The target is an SCP2 domain-containing protein from Bacillales, or possibly one domain of it. Its binding site is a largely helical surface bordered by loops.

Target sequence: MRFARPSTEEVFAMIDAALKHDPAAAKGKEGVYQFDLQGEDGGIFQMIIDENGGRAVKGAEKEPNVILILEADHFKDLVAKELNPTVAFMSGKLKIKGNMGLALKLQTLLNSVNF

Starting minibinder, 90 residues: SEEKEMKLVREVIELAKKNPSSPKAKAKVITDFVRKNFPLSEEELDEFADEALELFEEGEKLPPEEGPFVFLLAFQQGLDYYEEAKKNAQ

A model of the two together, with the target as the first chain:
Amino acid sequence: MRFARPSTEEVFAMIDAALKHDPAAAKGKEGVYQFDLQGEDGGIFQMIIDENGGRAVKGAEKEPNVILILEADHFKDLVAKELNPTVAFMSGKLKIKGNMGLALKLQTLLNSVNF
Amino acid sequence: SEEKEMKLVREVIELAKKNPSSPKAKAKVITDFVRKNFPLSEEELDEFADEALELFEEGEKLPPEEGPFVFLLAFQQGLDYYEEAKKNAQ
Repeated sequence: MRFARPSTEEVFAMIDAALKHDPAAAKGKEGVYQFDLQGEDGGIFQMIIDENGGRAVKGAEKEPNVILILEADHFKDLVAKELNPTVAFMSGKLKIKGNMGLALKLQTLLNSVNF
Repeated sequence: SEEKEMKLVREVIELAKKNPSSPKAKAKVITDFVRKNFPLSEEELDEFADEALELFEEGEKLPPEEGPFVFLLAFQQGLDYYEEAKKNAQ
């Protein structure tokens, strides 16, 4: 089986679909999660979670509560569970600004989803 | 400095390896570490400790091998408290 690694837009489209398919998975994780993805295939993306569920969009639609700053390739590695978040944070590959509780809730959410 | 932060990060990982038995114990450990390394008031430290407890309580939902990550996030909260306190003192 051959795999071309999905584009960042495709990864966020898959996240958007997963959030819409199972709104209950986002319960208790309300907030605006911004991803400042650097490098090739980078960009600004947001996960926006409210009491009715979540969605993922390209751009900065709302004021973020937490901002995750990393290379697009490292983000894809984290989502695929090929990069350990502790290692990413210790090595400076992942920087987090804002609400650390939401950063942790994001990790819990991403652990429950297979990509 | 970047070198000093890297040293503190390594120390936080060592604290996490001791694997304190409860969210309250973990919050106490990181709060004592922050008190030792950053000049914060007792009021600021009390607020930090409450937020750290909430963070470690949320961390109970993660696999145990992710414990060091939770400690690093708690440490980052402490750094953010210190930077904010410094900014307001001017």

All structures and outcomes here are computed predictions, untested by experiment.

At the start, the binder's helix 4 lays F69, L72 and L73 across a hydrophobic patch that includes the target's F89, M90, M100 and L104, with helices 1 and 3 contributing on either side. Each variant is made from the template, the best design so far. Mutated residues always belong to the binder, and the residues they touch to the target.

The first variant combines V9->R and E58->I. V9 only grazes M90, while E58 rests on L104 and K105. Carrying both, the binder is predicted to bind more strongly, and it becomes the template. R9 now packs against M90, and I58 adds G101. The extra contact may explain the gain, though neither mutation can be credited alone.

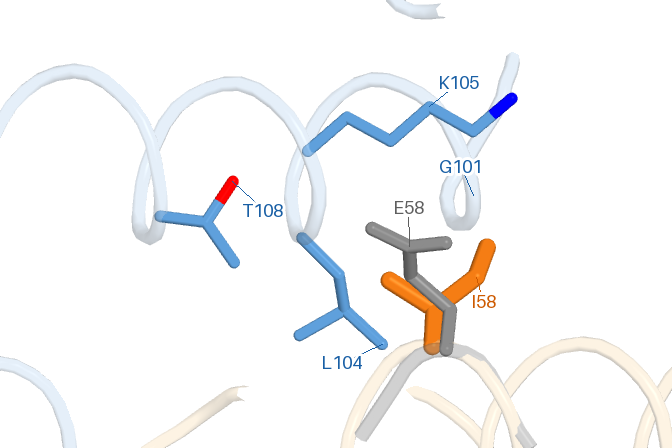
E58->I beside G101, L104, K105 and T108, with the old side chain gray, the new one orange and target residues blue. Each close-up shows one of several predicted models, with close polar atoms joined by dashes; the text follows the consensus of the predictions, so the two can differ.

Next come E66->Y and L73->E. E66 hydrogen-bonds to Q107 and N111, and L73 sits among F89, I96, M100 and L104. Where these mutations are made, predicted affinity falls sharply. Y66 keeps the N111 bond, but E73 loses I96 and M100. A likely cost is stripping water from a carboxylate to place it among nonpolar side chains.

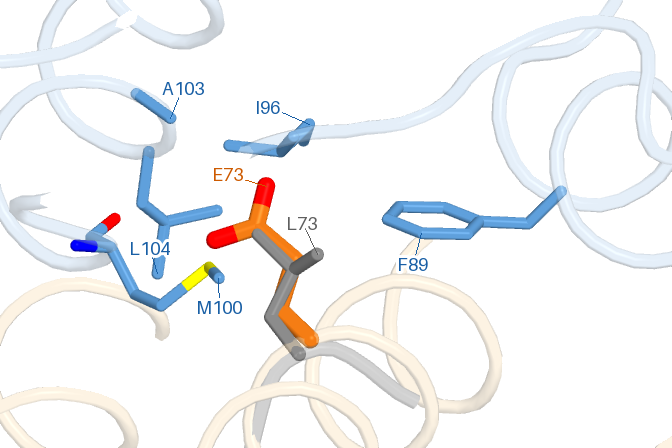
L73->E among target F89, I96, M100, A103 and L104.

On helix 1, R9->K and I13->A alter two residues that lean on M90. The substitutions are about neutral for computed affinity, so the template stays. K9 still reaches M90, whereas A13 has no lasting contact, suggesting that the isoleucine's contribution is dispensable here.

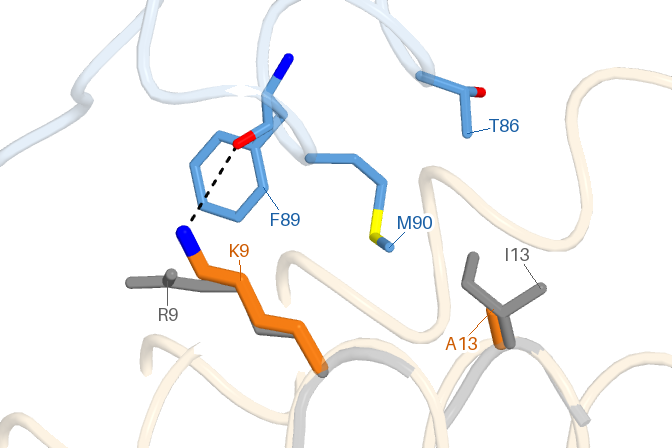
R9->K and I13->A near target T86, F89 and M90.

L55->G, on helix 3, and L73->D replace two leucines that both touch M100 and L104. By the model's reckoning, this variant is a far weaker binder than the template. It cannot be placed reliably on the target, so there are no contacts to read. Plausibly, glycine removes packing and loosens its helix, while aspartate brings charge to the hydrophobic patch.

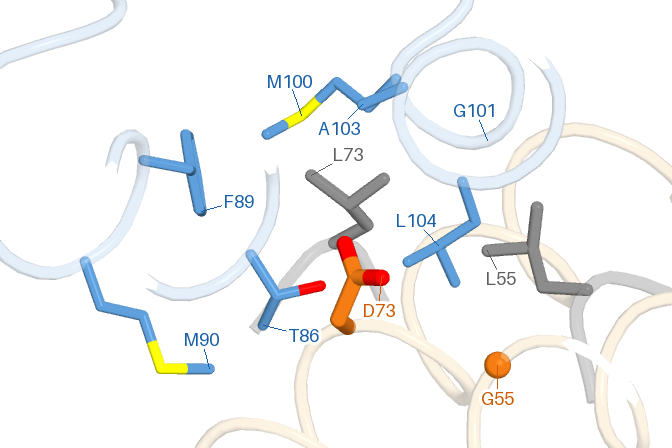
L73->D and L55->G, with target residues including F89, M100 and L104.

P68->N and F69->T change neighbours on helix 4. P68 brushes T86, while F69 spans P85, T86, F89, L94, I96 and L104. The pair seems to hurt predicted binding badly. N68 makes no stable contact, and T69 has only a hydrogen bond to T86, probably a poor exchange for the ring's broad nonpolar surface.

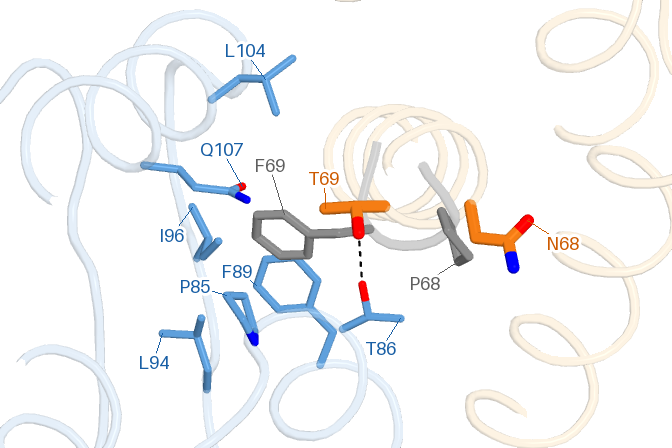
F69->T and P68->N near target P85, T86, F89 and their neighbours.

R9->Y and E66->S replace an arginine lying against M90 and a glutamate bonded to Q107 and N111. With these, the binder is expected to bind much as the template does. Y9 adds F89, and S66 bonds only to Q107. A gain may offset a loss, or both positions may simply be tolerant.

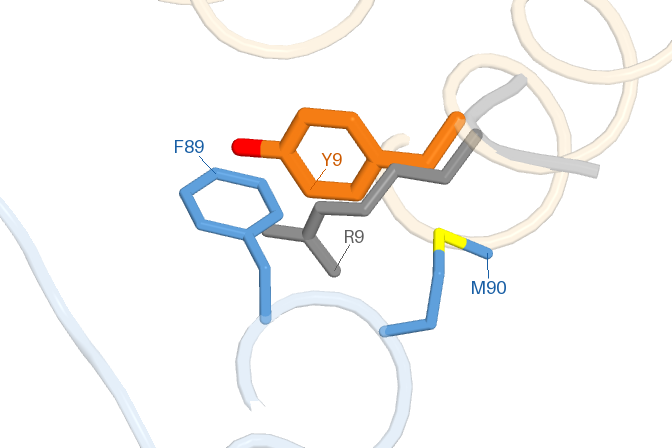
R9->Y beside target F89 and M90.

A25->E and V29->A, on helix 2, come with D80->N on helix 4. The first two positions have no steady partner, and D80 skims M100. With all three made, modelled affinity is preserved, and the template is unchanged. E25 and A29 stay off the target and N80 only brushes G98 and M100, which fits the lack of effect.

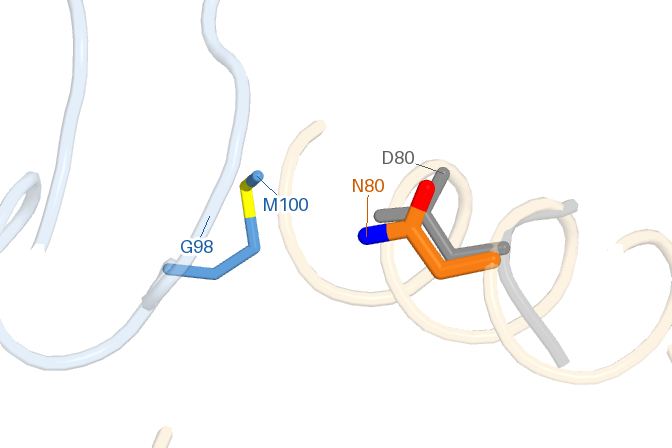
D80->N near target G98 and M100.

P63->L changes a loop residue that scarcely meets N111, and Q76->M a helix 4 residue resting on F89 and M100. The substitutions greatly reduce predicted affinity. L63 reaches L104, Q107 and T108, and M76 adds K95, but the binder's R9, I58 and L62 each lose a contact. Losing proline's rigidity may unsettle the loop, although this pair does not isolate the cause.

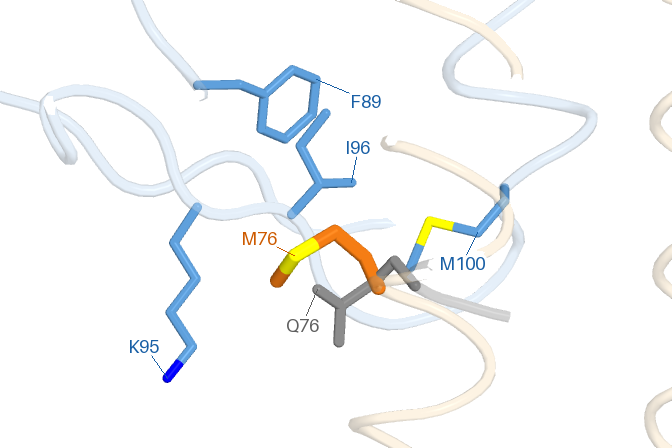
Q76->M beside target F89, K95, I96 and M100.

I13->T alters a contact with M90, and F69->W enlarges the ring lying between P85 and L104. The model rates this variant a much weaker binder. T13 keeps M90, but W69 loses T86 and L104, and the binder's L73 comes off the target's F89 and I96. The bulkier ring may disturb how helix 4 sits.

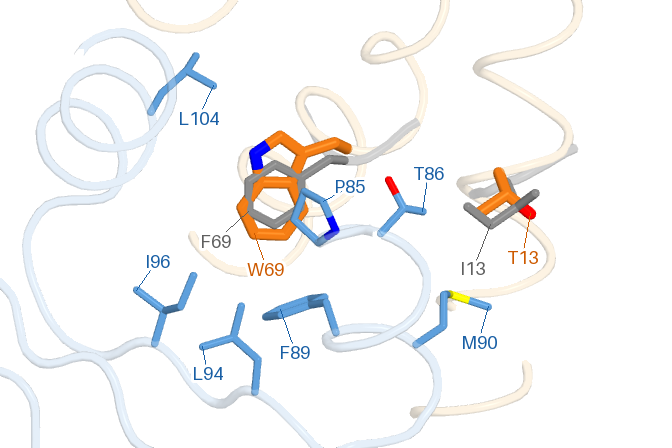
F69->W and I13->T, with target residues including P85, F89, M90 and L104.

I58->Y is paired with E66->S. I58 covers G101, L104 and K105, and E66 bonds to Q107 and N111. In the prediction, the changes seem to do little. Y58 retains L104 and K105, while S66 hardly reaches Q107, so the hydrogen bonds at binder position 66 appear inessential.

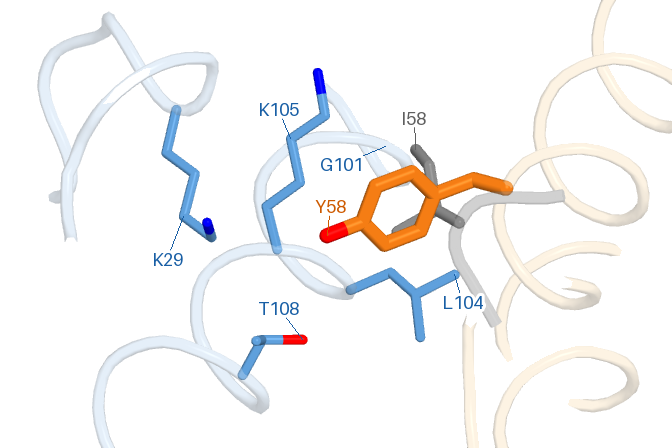
I58->Y with target K29, G101, L104, K105 and T108.

Another variant joins L55->M, I58->E and E66->M. L55 touches M100 and L104, I58 lies over G101, L104 and K105, and E66 makes its two hydrogen bonds. Carrying the three mutations, the binder is predicted to be stronger, and it becomes the template. M55 meets M100 and G101, and M66 packs against P85 and Q107. The restored E58 forms a salt bridge with K29 and a hydrogen bond to T108. It had neither at the start, so its value may depend on the surrounding residues.

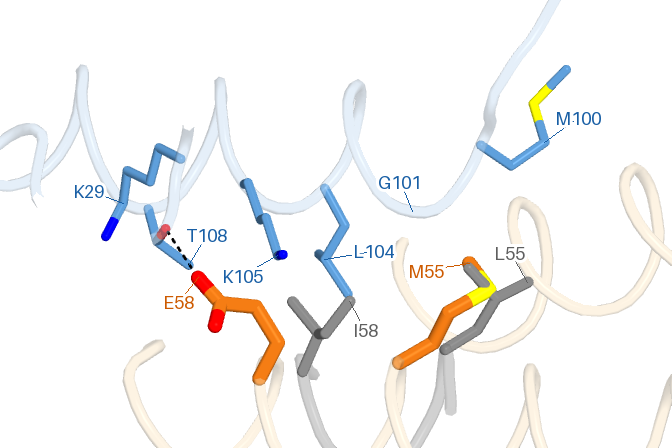
I58->E and L55->M with target K29, M100, G101, L104, K105 and T108.

L73->E now comes with D80->E. In this template L73 contacts M100, A103 and L104, and D80 grazes G98 and M100. Where both are made, computed affinity drops steeply. E80 settles against M100, but E73 has only glancing contacts, again suggesting that this patch rejects an acid.

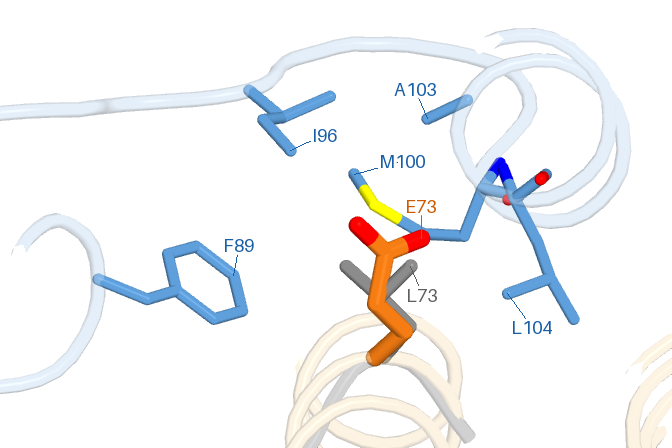
L73->E near target F89, I96, M100, A103 and L104.

Q76->M and D80->N are then combined. Q76 lies on F89 and M100, and D80 is at the edge of reach of G98 and M100. The substitutions enhance predicted affinity, and both enter the template. M76 offers the same partners a more hydrophobic side chain, and N80 hydrogen-bonds to the G98 backbone, perhaps because an amide can donate a hydrogen where a carboxylate cannot. The binder's R9 also gains the target's F89. Both mutations appeared earlier without a gain, so their context probably matters.

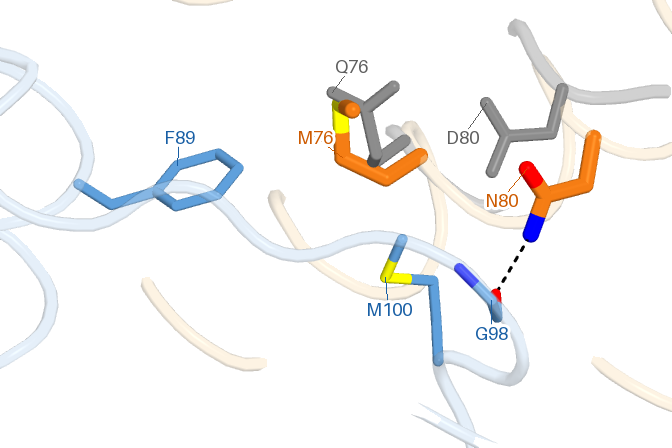
Q76->M and D80->N beside target F89, G98 and M100.

F69->T and N80->S replace the ring now touching P85, T86 and Q107 and the amide bonded to G98. By the model's reckoning, this variant binds far more weakly. T69 hydrogen-bonds to T86, and S80 scarcely reaches G98. As before, polar bonds seem unable to replace phenylalanine's packing, and the lost G98 bond may add to the cost.

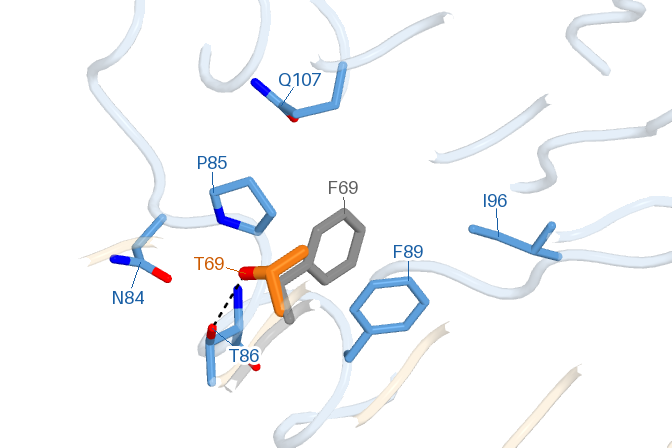
F69->T with target N84, P85, T86, F89, I96 and Q107.

R9->L is tried with Q77->E. R9 contacts F89 and M90 and bonds to the F89 backbone, while Q77 bonds to the M100 backbone. The changes seem to leave modelled binding as it was, and are not kept. L9 preserves the packing and E77 the bond to M100, suggesting that arginine's charge is not required.

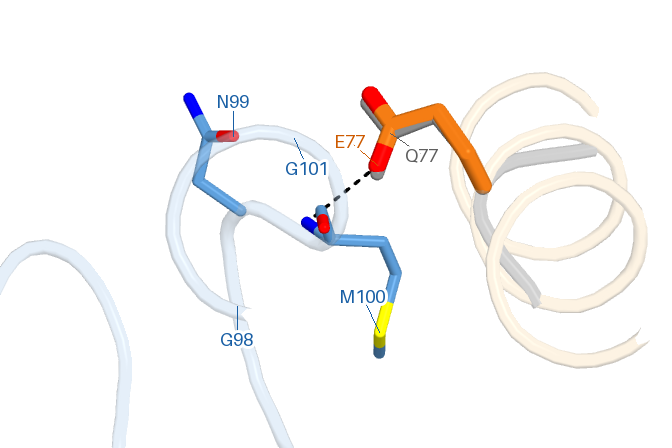
Q77->E beside target G98, N99, M100 and G101.

E51->K and G59->A, on helix 3, accompany L62->F in the following loop. E51 and G59 lightly touch N99 and L104 respectively, and L62 rests on Q107, T108 and N111. With these mutations, the binder is expected to be much weaker. A59 and F62 both press on L104, F62 leaves N111, and the binder's E58 loses its salt bridge. Added bulk may shift this edge of the interface.

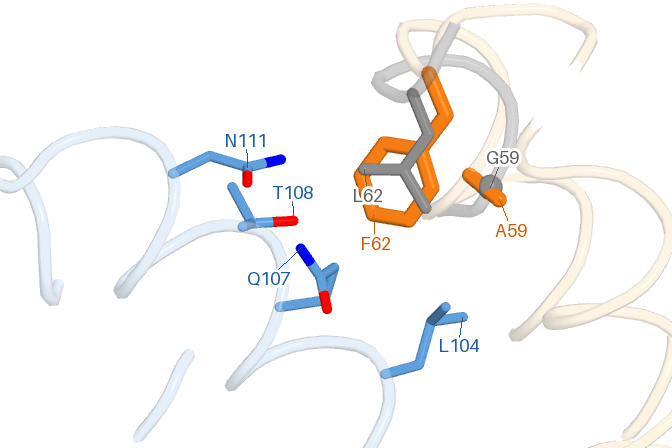
L62->F and G59->A near target L104, Q107, T108 and N111.

R10->K changes a residue that brushes M90, and E58->R reverses the charge paired with K29. Where both are made, predicted affinity plunges, and no reliable binding arrangement emerges. Repulsion between R58 and the target's K29 and K105 is a reasonable guess, with no contacts to confirm it.

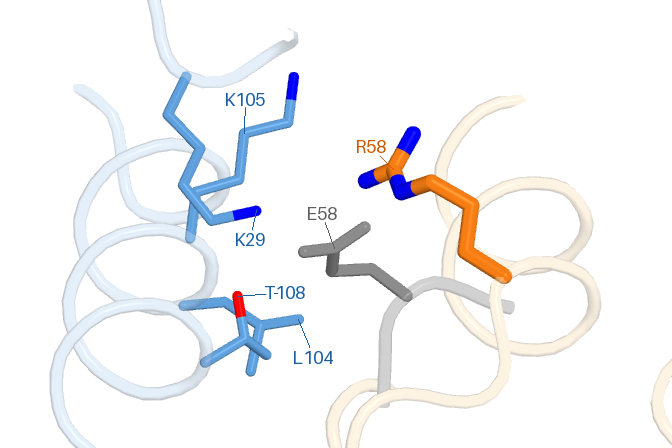
E58->R laid onto the template's pose, with target K29, L104, K105 and T108.

L62->F and L73->F replace the leucine on Q107, T108 and N111 and the one on M100, A103 and L104. The substitutions strongly reduce computed affinity. F73 adds F89 and I96, but F62 again trades N111 for L104, and the binder loses E58's salt bridge and R9's backbone bond. Both F62 variants lose that bridge, which casts suspicion on the ring there without clearing F73.

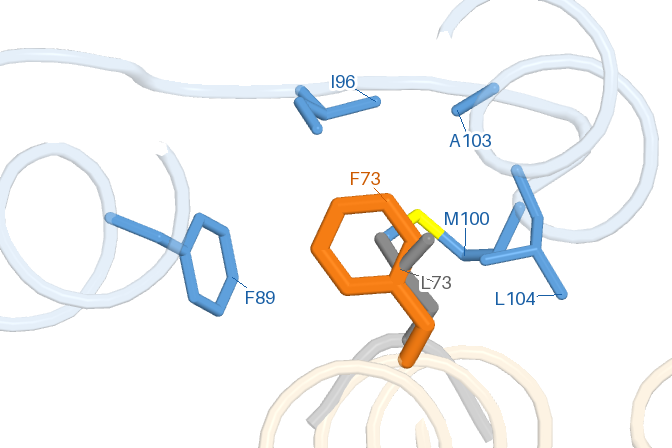
L73->F among target F89, I96, M100, A103 and L104.

The best design overall is the template that emerged with Q76->M and D80->N. It also carries V9->R, L55->M and E66->M, with glutamate restored at position 58. It is predicted to bind far better than the start, with a confidently modelled interface.

Final sequence: SEEKEMKLRREVIELAKKNPSSPKAKAKVITDFVRKNFPLSEEELDEFADEALEMFEEGEKLPPEMGPFVFLLAFMQGLNYYEEAKKNAQ

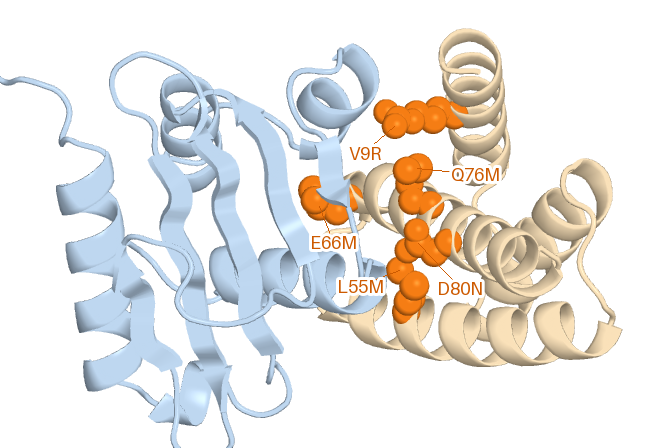
The final complex, with the target pale blue, the binder pale orange and side chains that differ from the start as orange spheres.

The predictions favor a binder that covers the target's F89, M90, M100 and L104 with well-fitted nonpolar side chains. Helix 4 carries most of this, with phenylalanine at 69 by the target's P85 and T86, valine at 70, and leucines at 72 and 73. Flexible methionines suit binder positions 55, 66 and 76, although each was tested only alongside other mutations.

At the rim, the favored design pairs its E58 with the target's K29 and T108, and its Q77 and N80 with the target's backbone at M100 and G98. Binder position 9 accepts arginine, lysine, tyrosine or leucine, all long enough to reach the target's M90. The predictions argue against binders with an acid at 73 or with threonine or tryptophan at 69. Glycine at 55, arginine at 58, phenylalanine at 62 or 73 and loss of proline at 63 also appear only in variants predicted to be much weaker, and are best avoided, though accompanying mutations may share the blame.